The target is a toxin from Dyella, a member of the RelE/ParE family of type II toxin-antitoxin systems. The site is a mostly helical surface where aromatic and aliphatic side chains lie among charged and polar ones.

Target sequence: MLYAVEYAPEAVDQLEALYAYLAYEAGLNVARSYIDGIQSYCEGLNLYPERGVRRDDIRPGLRITNHQSKTIVAFTIDHAALRVAILGIYHGGQDYEGDLRAKG

Starting minibinder, 92 residues: MAKFTREERRQLIAEFRQAVEEGRLPPFSAGRLMVALYRYVARKLAQEGLKEEAEEFAEEIIEVLEERGEEDSAAAVEEVYELVKERYFPNQ

Predicted structure:
Amino acid sequence: MLYAVEYAPEAVDQLEALYAYLAYEAGLNVARSYIDGIQSYCEGLNLYPERGVRRDDIRPGLRITNHQSKTIVAFTIDHAALRVAILGIYHGGQDYEGDLRAKG
Amino acid sequence: MAKFTREERRQLIAEFRQAVEEGRLPPFSAGRLMVALYRYVARKLAQEGLKEEAEEFAEEIIEVLEERGEEDSAAAVEEVYELVKERYFPNQ
Repeated sequence: MLYAVEYAPEAVDQLEALYAYLAYEAGLNVARSYIDGIQSYCEGLNLYPERGVRRDDIRPGLRITNHQSKTIVAFTIDHAALRVAILGIYHGGQDYEGDLRAKG
Repeated sequence: MAKFTREERRQLIAEFRQAVEEGRLPPFSAGRLMVALYRYVARKLAQEGLKEEAEEFAEEIIEVLEERGEEDSAAAVEEVYELVKERYFPNQ
């Protein structure tokens, strides 16, 4: 495997909050399955990191993937360090563009 | 509306214990996930005035975390309960 996939603290917080929400609203099996799907996508970036759509207009180097039509995975690639940084996980129509732009 | 009944909360805890034992949790720390779950549920319980239930849920989750050796997460659950208590039950 060529790239190390790392989650920013904010992305971890967002995943944990999404898990808690789904576990409460839909049950632990639903929450586990959904989070596993997101993590599998993110881990797959270790081999094929140049996925998603580039959104340099929001933030230099930003890439966005719409996971299962409901979740946005925002990430960047550091080719020199062989790292992919997961910057955020946004669910259910959250304003991810505004959030990422304000931080950029 | 029968949201957050004692039976539903105990069933959720039992399902979580089973998932932990079977290795079915996401690769994130089980302790952090339990803290996040407690934070969400405790707020819901407190909004309904259910202080004893929030305290009981904290105790049950702390027991699971201590069984796993996750002392930092157990302390975090206690801290969350204290913040919820301060916010929603300030003279108690």

All structures and effects here are computational: predictions, not assays, decide each outcome. Each step makes a few changes to the current lead, the best design so far, and they carry forward only if the variant improves on it.

## Step 1: Positions 28 and 32

Is Phe28Tyr with Arg32Lys an upgrade? No, it is a large predicted downgrade. The binder's loop residue Phe28 rests against target Tyr7, Val12 and Leu15, while its Arg32, in helix 2, forms salt bridges with target Asp13 and Glu16. A hydroxyl may be unwelcome in that greasy patch, but the variant has no reliable bound structure to confirm it.

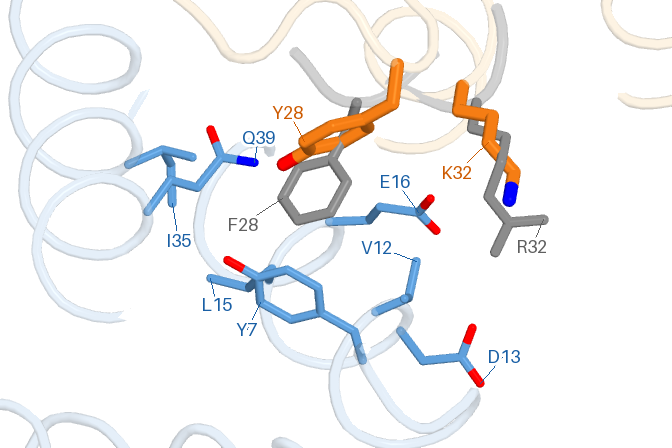
Phe28Tyr and Arg32Lys overlaid on the lead's pose near target Val12, Asp13 and Glu16, with old side chains gray, new ones orange and target residues blue. These views use one predicted model apiece and draw its polar contacts as dashes; a bond that most other predictions lack is treated as absent in the text.

## Step 2: Positions 3, 37 and 40

What do Lys3Arg, Leu37Tyr and Tyr40Gln do to the interaction? They loosen it sharply in the prediction, leaving no dependable pose. Binder Lys3 and Leu37 only graze the target, but Tyr40, in helix 2, lies against target Tyr21 and Tyr24 and hydrogen-bonds to Glu25. Losing that ring is a plausible cause, as is crowding at 37.

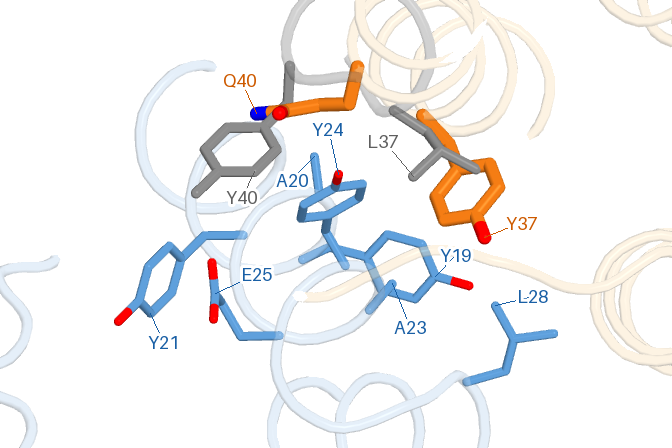
Tyr40Gln and Leu37Tyr near target Ala20, Tyr21, Tyr24 and Glu25.

## Step 3: Positions 24 and 33

Does binding survive Arg24Leu and Leu33His intact? No, predicted binding weakens greatly. In the lead, loop residue Arg24 meets the target's Arg32, and Leu33 in helix 2 sits against target Glu16 and Tyr19. Histidine's rigid polar ring may fit there poorly, though the variant's placement is too uncertain to tell.

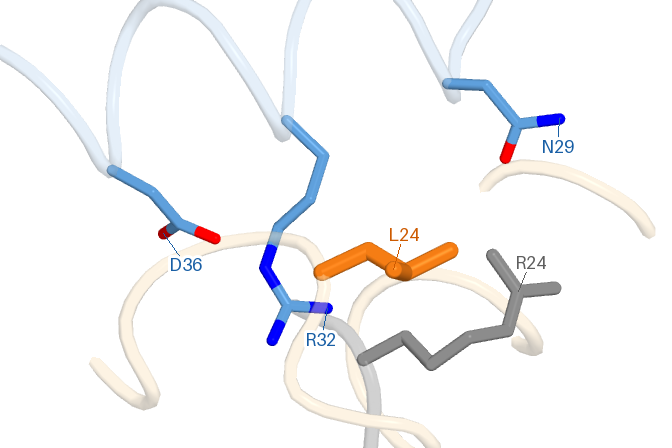
Arg24Leu overlaid on the lead's pose near target Asn29, Arg32 and Asp36.

## Step 4: Positions 4 and 40

Is the variant with Phe4Tyr and Tyr40Lys a stronger or weaker binder than the current lead? Much weaker, as modelled, with no settled pose. Both original rings press against target Tyr24. Lysine could in principle pair with target Glu25, but it lacks the flat surface that seems to suit the neighboring tyrosines.

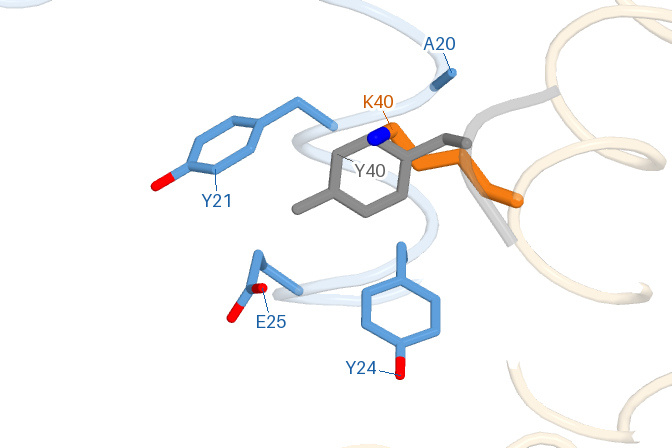
Tyr40Lys near target Tyr21, Tyr24 and Glu25.

## Step 5: Positions 32 and 36

Would Arg32Asn with Ala36Arg make a stronger or weaker candidate? Far weaker, the prediction suggests, and its contacts cannot be trusted. Short, neutral asparagine cannot reproduce the salt bridges to target Asp13 and Glu16. Binder Ala36 already sits against that glutamate, so an arginine there may lack room to restore the pairing.

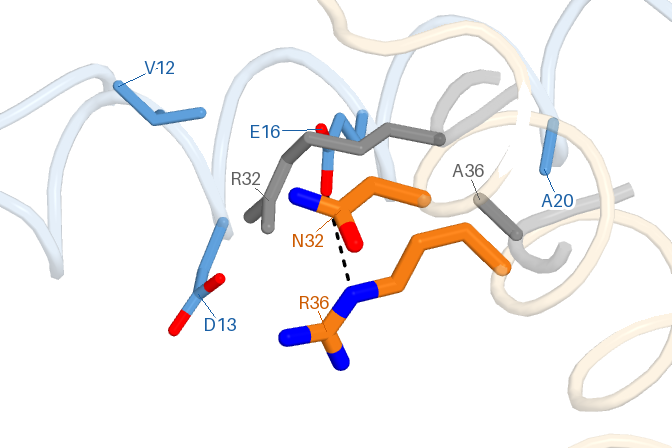
Ala36Arg and Arg32Asn near target Asp13, Glu16 and Ala20.

## Step 6: Positions 32 and 33

Is Arg32Lys with Leu33Arg an upgrade? No, more of a predicted sidegrade, so the starting design remains the lead. Binder Lys32 keeps the bridge to target Asp13 and touches Val12, but releases Glu16. The new Arg33 takes over that bridge while still lying against target Glu16 and Tyr19. The two seem to share one arginine's job. Elsewhere, binder Phe16 loses target Tyr19, and binder Pro26 loses target Ile35.

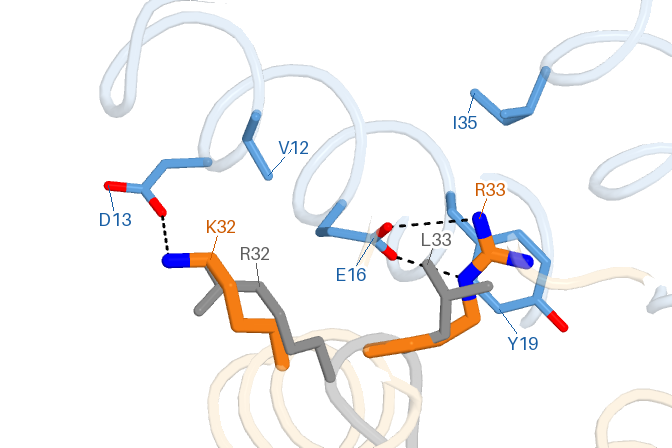
Arg32Lys and Leu33Arg near target Asp13, Glu16 and Tyr19.

## Step 7: Positions 4, 15 and 32

What do Phe4Trp, Glu15Val and Arg32Ile do to the interaction? They loosen the modelled interaction drastically, and no clear pose emerges. In the lead, Phe4 contacts target Tyr24, and Glu15 in helix 1 contacts target Leu28. Either change could matter, but isoleucine at 32 is the obvious suspect, since it offers no charge to target Asp13 and Glu16.

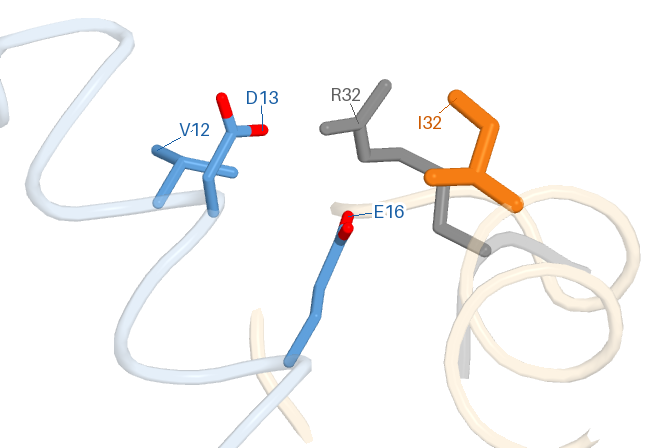
Arg32Ile near target Val12, Asp13 and Glu16.

## Step 8: Positions 3, 16 and 40

Does binding survive Lys3Phe, Phe16Trp and Tyr40Ala intact? No, it is predicted to weaken severely, with no reliable placement. Alanine removes the ring and hydroxyl that meet target Tyr21, Tyr24 and Glu25. Tryptophan also adds bulk where helix 1 touches target Tyr19 and Leu28, and loop position 3 loses its charge, so the blame may be shared.

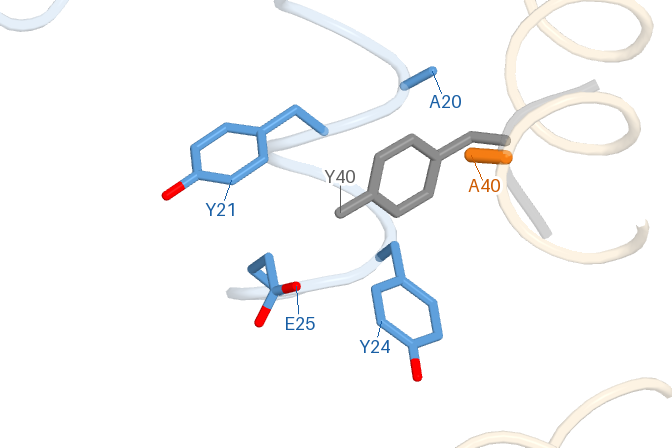
Tyr40Ala overlaid on the lead's pose near target Tyr21, Tyr24 and Glu25.

## Step 9: Positions 24 and 28

Is the variant with Arg24Leu and Phe28Ser a stronger or weaker binder than the current lead? Stronger, by prediction, and both changes carry forward. Binder position 24 moves from the target's Arg32 to its Tyr19, perhaps relieving repulsion between like charges. Ser28 gives up phenylalanine's hydrophobic contacts and hydrogen-bonds to target Glu16.

The loop resettles, with Pro27 trading target Gln39 for Val12 and Pro26 leaving target Ile35. Binder Tyr40 gains packing against target Glu25, and binder Lys44 gains a salt bridge to it. Neither change can claim the improvement alone.

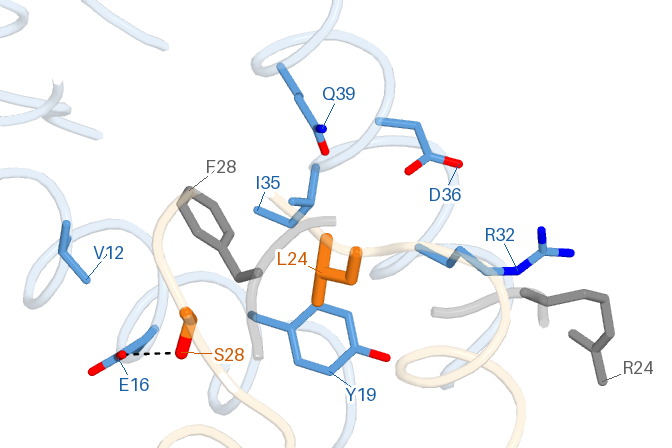
Phe28Ser and Arg24Leu near target Glu16, Tyr19 and Arg32.

## Step 10: Positions 24 and 26

Would Leu24Gln with Pro26Ile make a stronger or weaker candidate? Neither; it is predicted to be about equivalent, and the lead stays. Gln24 loses the contact with target Tyr19. Ile26 reaches target Leu15, Glu16, Ile35 and Gln39, with a backbone hydrogen bond to the last, where proline only skimmed the surface. Gains and losses along the loop may cancel.

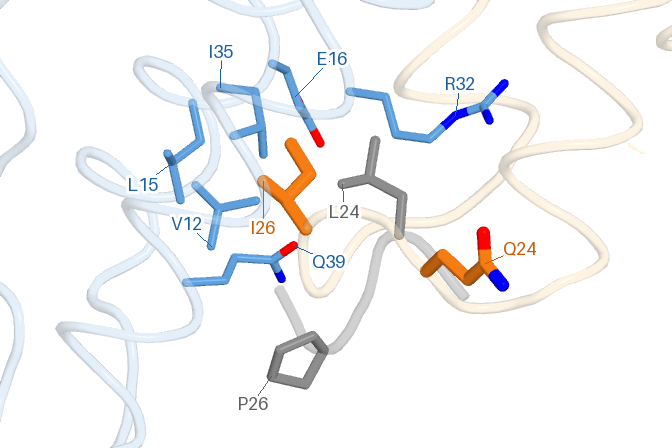
Pro26Ile and Leu24Gln near target Leu15, Ile35 and Gln39, with the lead overlaid on the variant's pose.

## Step 11: Positions 1, 25 and 40

Are Met1Leu, Leu25Ile and Tyr40Ile an upgrade? No, a steep computed downgrade with no trustworthy pose. The binder's loop residues Met1 and Leu25 hardly reach the target, whereas Tyr40 engages target Tyr21, Tyr24 and Glu25. That points to position 40, where isoleucine has neither tyrosine's reach nor its hydroxyl.

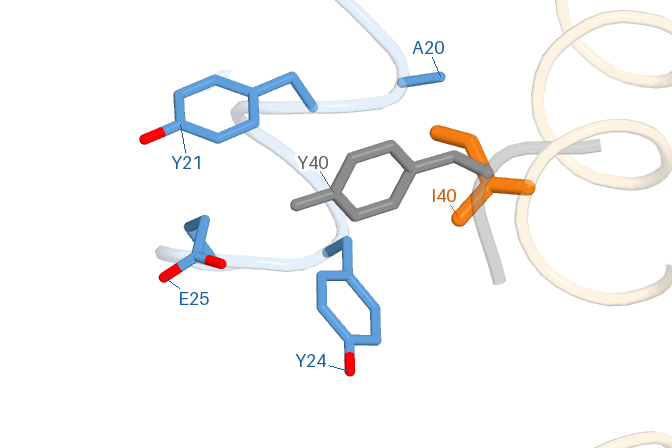
Tyr40Ile near target Tyr21, Tyr24 and Glu25.

## Step 12: Positions 16, 19 and 37

What do Phe16His, Ala19Glu and Leu37Ile do to the interaction? They are predicted to loosen it greatly. Binder Phe16 covers target Tyr19 and Leu28, while Ala19 and Leu37 make only glancing contacts. A more polar helix 1 may match that surface poorly, but no firm pose is available to check.

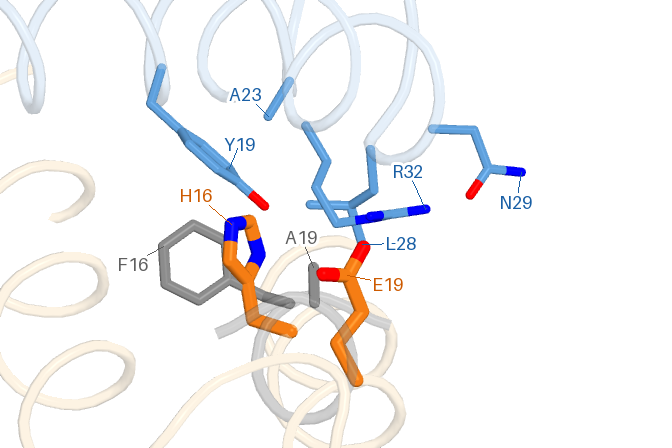
Phe16His and Ala19Glu near target Tyr19, Leu28 and Arg32.

## Step 13: Positions 19, 36 and 44

Does binding survive Ala19Gly, Ala36Val and Lys44Glu intact? No, modelled binding falls sharply and the pose becomes uncertain. Each change has a possible cost: glycine can destabilize helix 1, valine may crowd target Glu16, and glutamate at 44 puts a like charge where lysine paired with target Glu25.

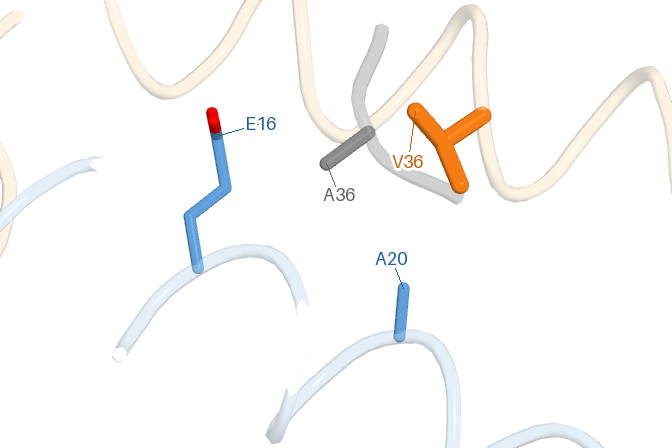
Ala36Val near target Glu16 and Ala20.

## Step 14: Positions 24 and 32

Is the variant with Leu24Arg and Arg32Lys a stronger or weaker binder than the current lead? Far weaker, as predicted, with no convincing placement. It replaces the leucine resting on target Tyr19 and shortens the side chain bridging target Asp13 and Glu16. Unlike in step 6, lysine has no arginine at 33 to help, which may matter.

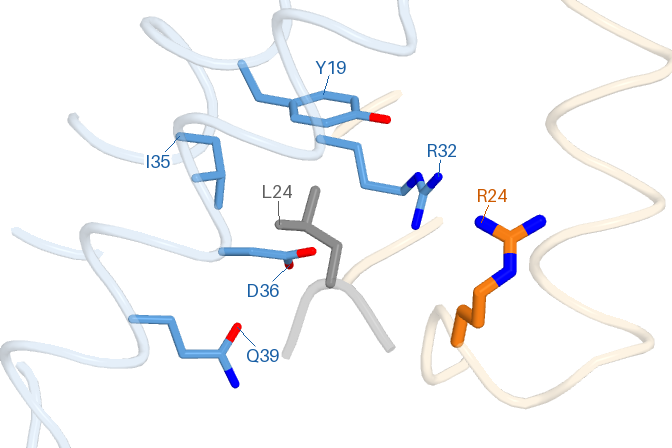
Leu24Arg overlaid on the lead's pose near target Tyr19 and Arg32.

## Step 15: Positions 24 and 36

Would Leu24Arg with Ala36Ile make a stronger or weaker candidate? Much weaker, it seems from the prediction, which gives no clear pose. Arginine returns a positive charge near the target's Arg32, and isoleucine adds branched bulk against target Glu16. Crowding at 36 would fit steps 5 and 13, though none of these tests it alone.

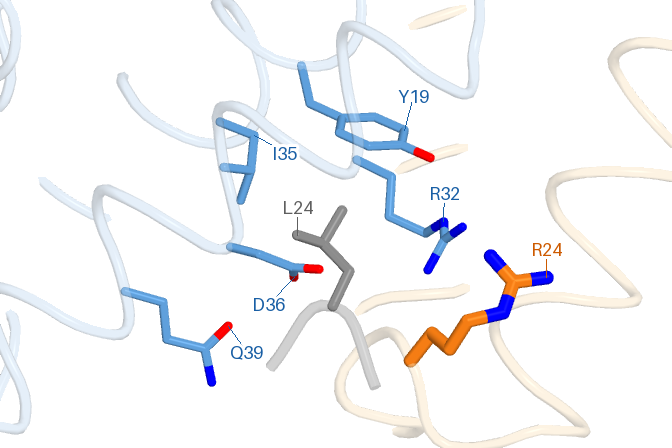
Leu24Arg overlaid on the lead's pose near target Tyr19, Arg32 and Ile35.

## Step 16: Positions 22 and 41

Is Glu22Asp with Val41Leu an upgrade? No, a large predicted downgrade without a dependable pose. Binder Glu22, in helix 1, only brushes the target's Arg32, and Val41, in helix 2, leans on target Tyr24. Both changes are conservative, and these contacts do not explain so large a drop.

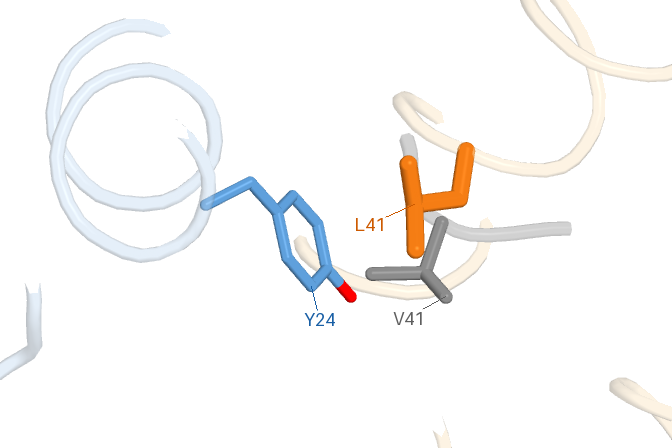
Val41Leu beside target Tyr24.

## Step 17: Positions 12, 28 and 92

What do Leu12Val, Ser28Phe and Gln92Glu do to the interaction? They tighten it greatly in the prediction, and all three carry forward. Phe28 exchanges serine's hydrogen bond for packing against target Leu15, Ile35 and Gln39, a different seat from its original one. Binder Val12 keeps helix 1 on target Leu28, and Glu92 makes no consistent contact.

Binder Lys3 now lies against target Tyr24 and hydrogen-bonds to it and to the Glu25 backbone. Meanwhile, binder Phe16 and Leu24 leave target Tyr19, and Phe16 also leaves target Leu28. Burying the restored ring plausibly helps, but the smaller residue at 12 could also let the binder settle differently.

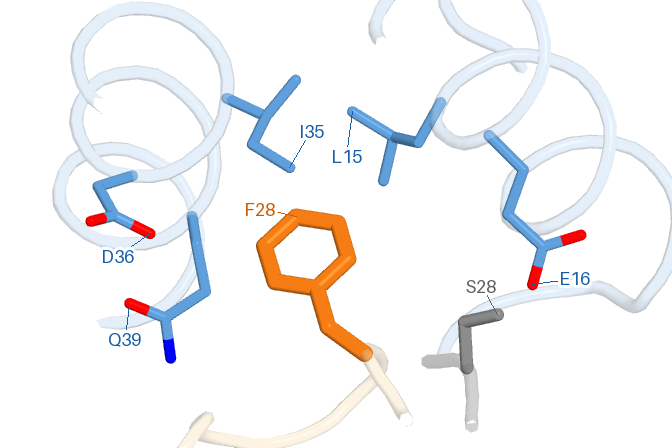
Ser28Phe near target Leu15, Ile35 and Gln39.

## Step 18: Positions 2, 11 and 40

Does binding survive Ala2His, Gln11Arg and Tyr40Leu intact? No, computed binding is far weaker. Binder Leu40 still meets target Ala20 and Tyr24 but misses Tyr21. His2 adds a backbone hydrogen bond to target Tyr24, and Arg11 finds no regular partner. Despite some new packing elsewhere, Lys3 loses its bond to the target's Glu25 backbone and Phe28 loses target Gln39. Hydrophobicity alone seems insufficient at 40.

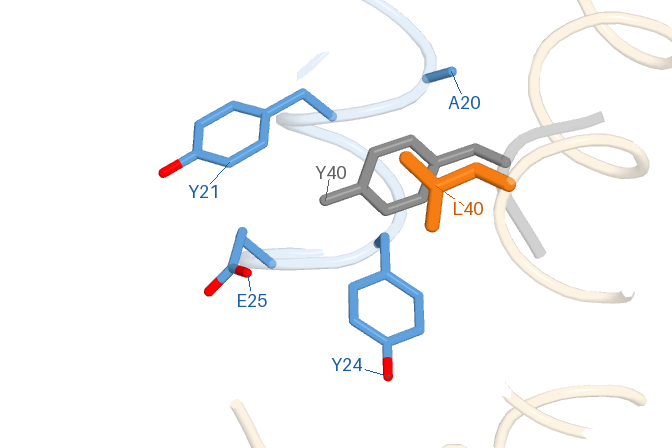
Tyr40Leu near target Ala20, Tyr21 and Tyr24.

## Step 19: Positions 15, 28 and 41

Is the variant with Glu15Asn, Phe28Lys and Val41Ile a stronger or weaker binder than the current lead? Much weaker, as modelled, with its placement unresolved. Binder Glu15 rests on target Leu28, and Val41 just grazes target Tyr24. The likeliest cost is at binder position 28, where a charge replaces the ring lying against target Leu15 and Ile35.

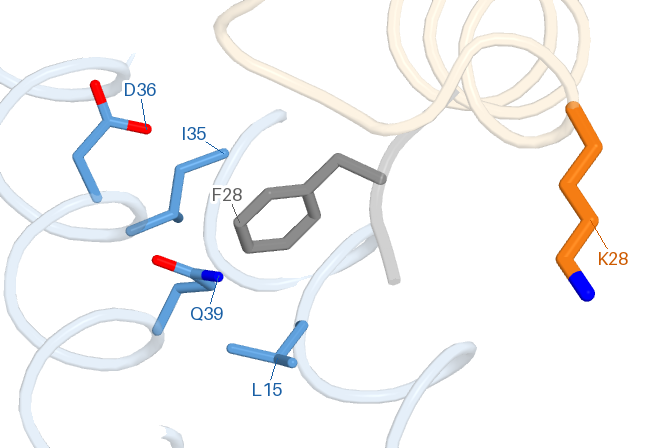
Phe28Lys overlaid on the lead's pose near target Leu15, Ile35 and Gln39.

## What this target wants

The best design comes from step 17 and is predicted to bind far better than the start, with a confidently modelled interface. It carries Leu12Val, Arg24Leu and Gln92Glu, with position 28 back to phenylalanine.

Final sequence: MAKFTREERRQVIAEFRQAVEEGLLPPFSAGRLMVALYRYVARKLAQEGLKEEAEEFAEEIIEVLEERGEEDSAAAVEEVYELVKERYFPNE

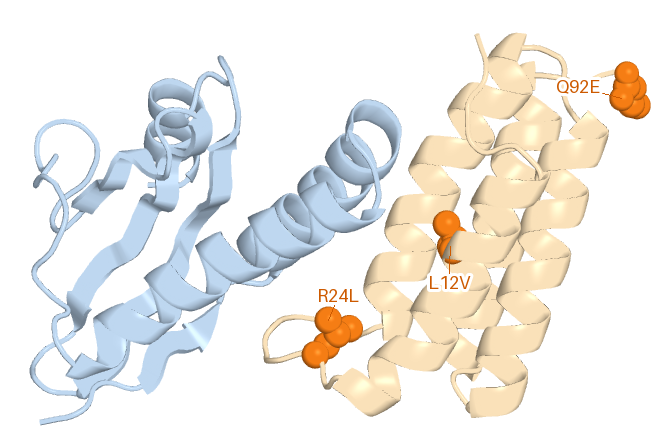
The final complex, with the target pale blue, the binder pale orange and side chains that differ from the start as orange spheres.

Because changes always come in groups, preferences at single positions are inferences. Along binder helix 2, the predictions favor positive charge for both target Asp13 and Glu16, supplied by Arg32 or about equally by Lys32 with Arg33. They favor a leucine or arginine at 33 to lie against target Tyr19, a small alanine at 36, and a tyrosine at 40 to span target Ala20, Tyr21 and Tyr24.

Around that helix, the favored binder sets Lys3, Phe4 and Lys44 against target Tyr24, with Lys3 also pairing with target Glu25. Its Val12 and Glu15 cover target Leu28, and its Glu22 and Leu24 offer the target's Arg32 a salt bridge and a neutral surface. The loop can take more than one arrangement, but the best has Pro27 on target Tyr7 and Val12, and Phe28 on target Leu15, Ile35 and Gln39.

The predictions disfavor designs that replace binder Tyr40, enlarge Ala36, remove the charge at 32, return arginine to 24 or put lysine at 28.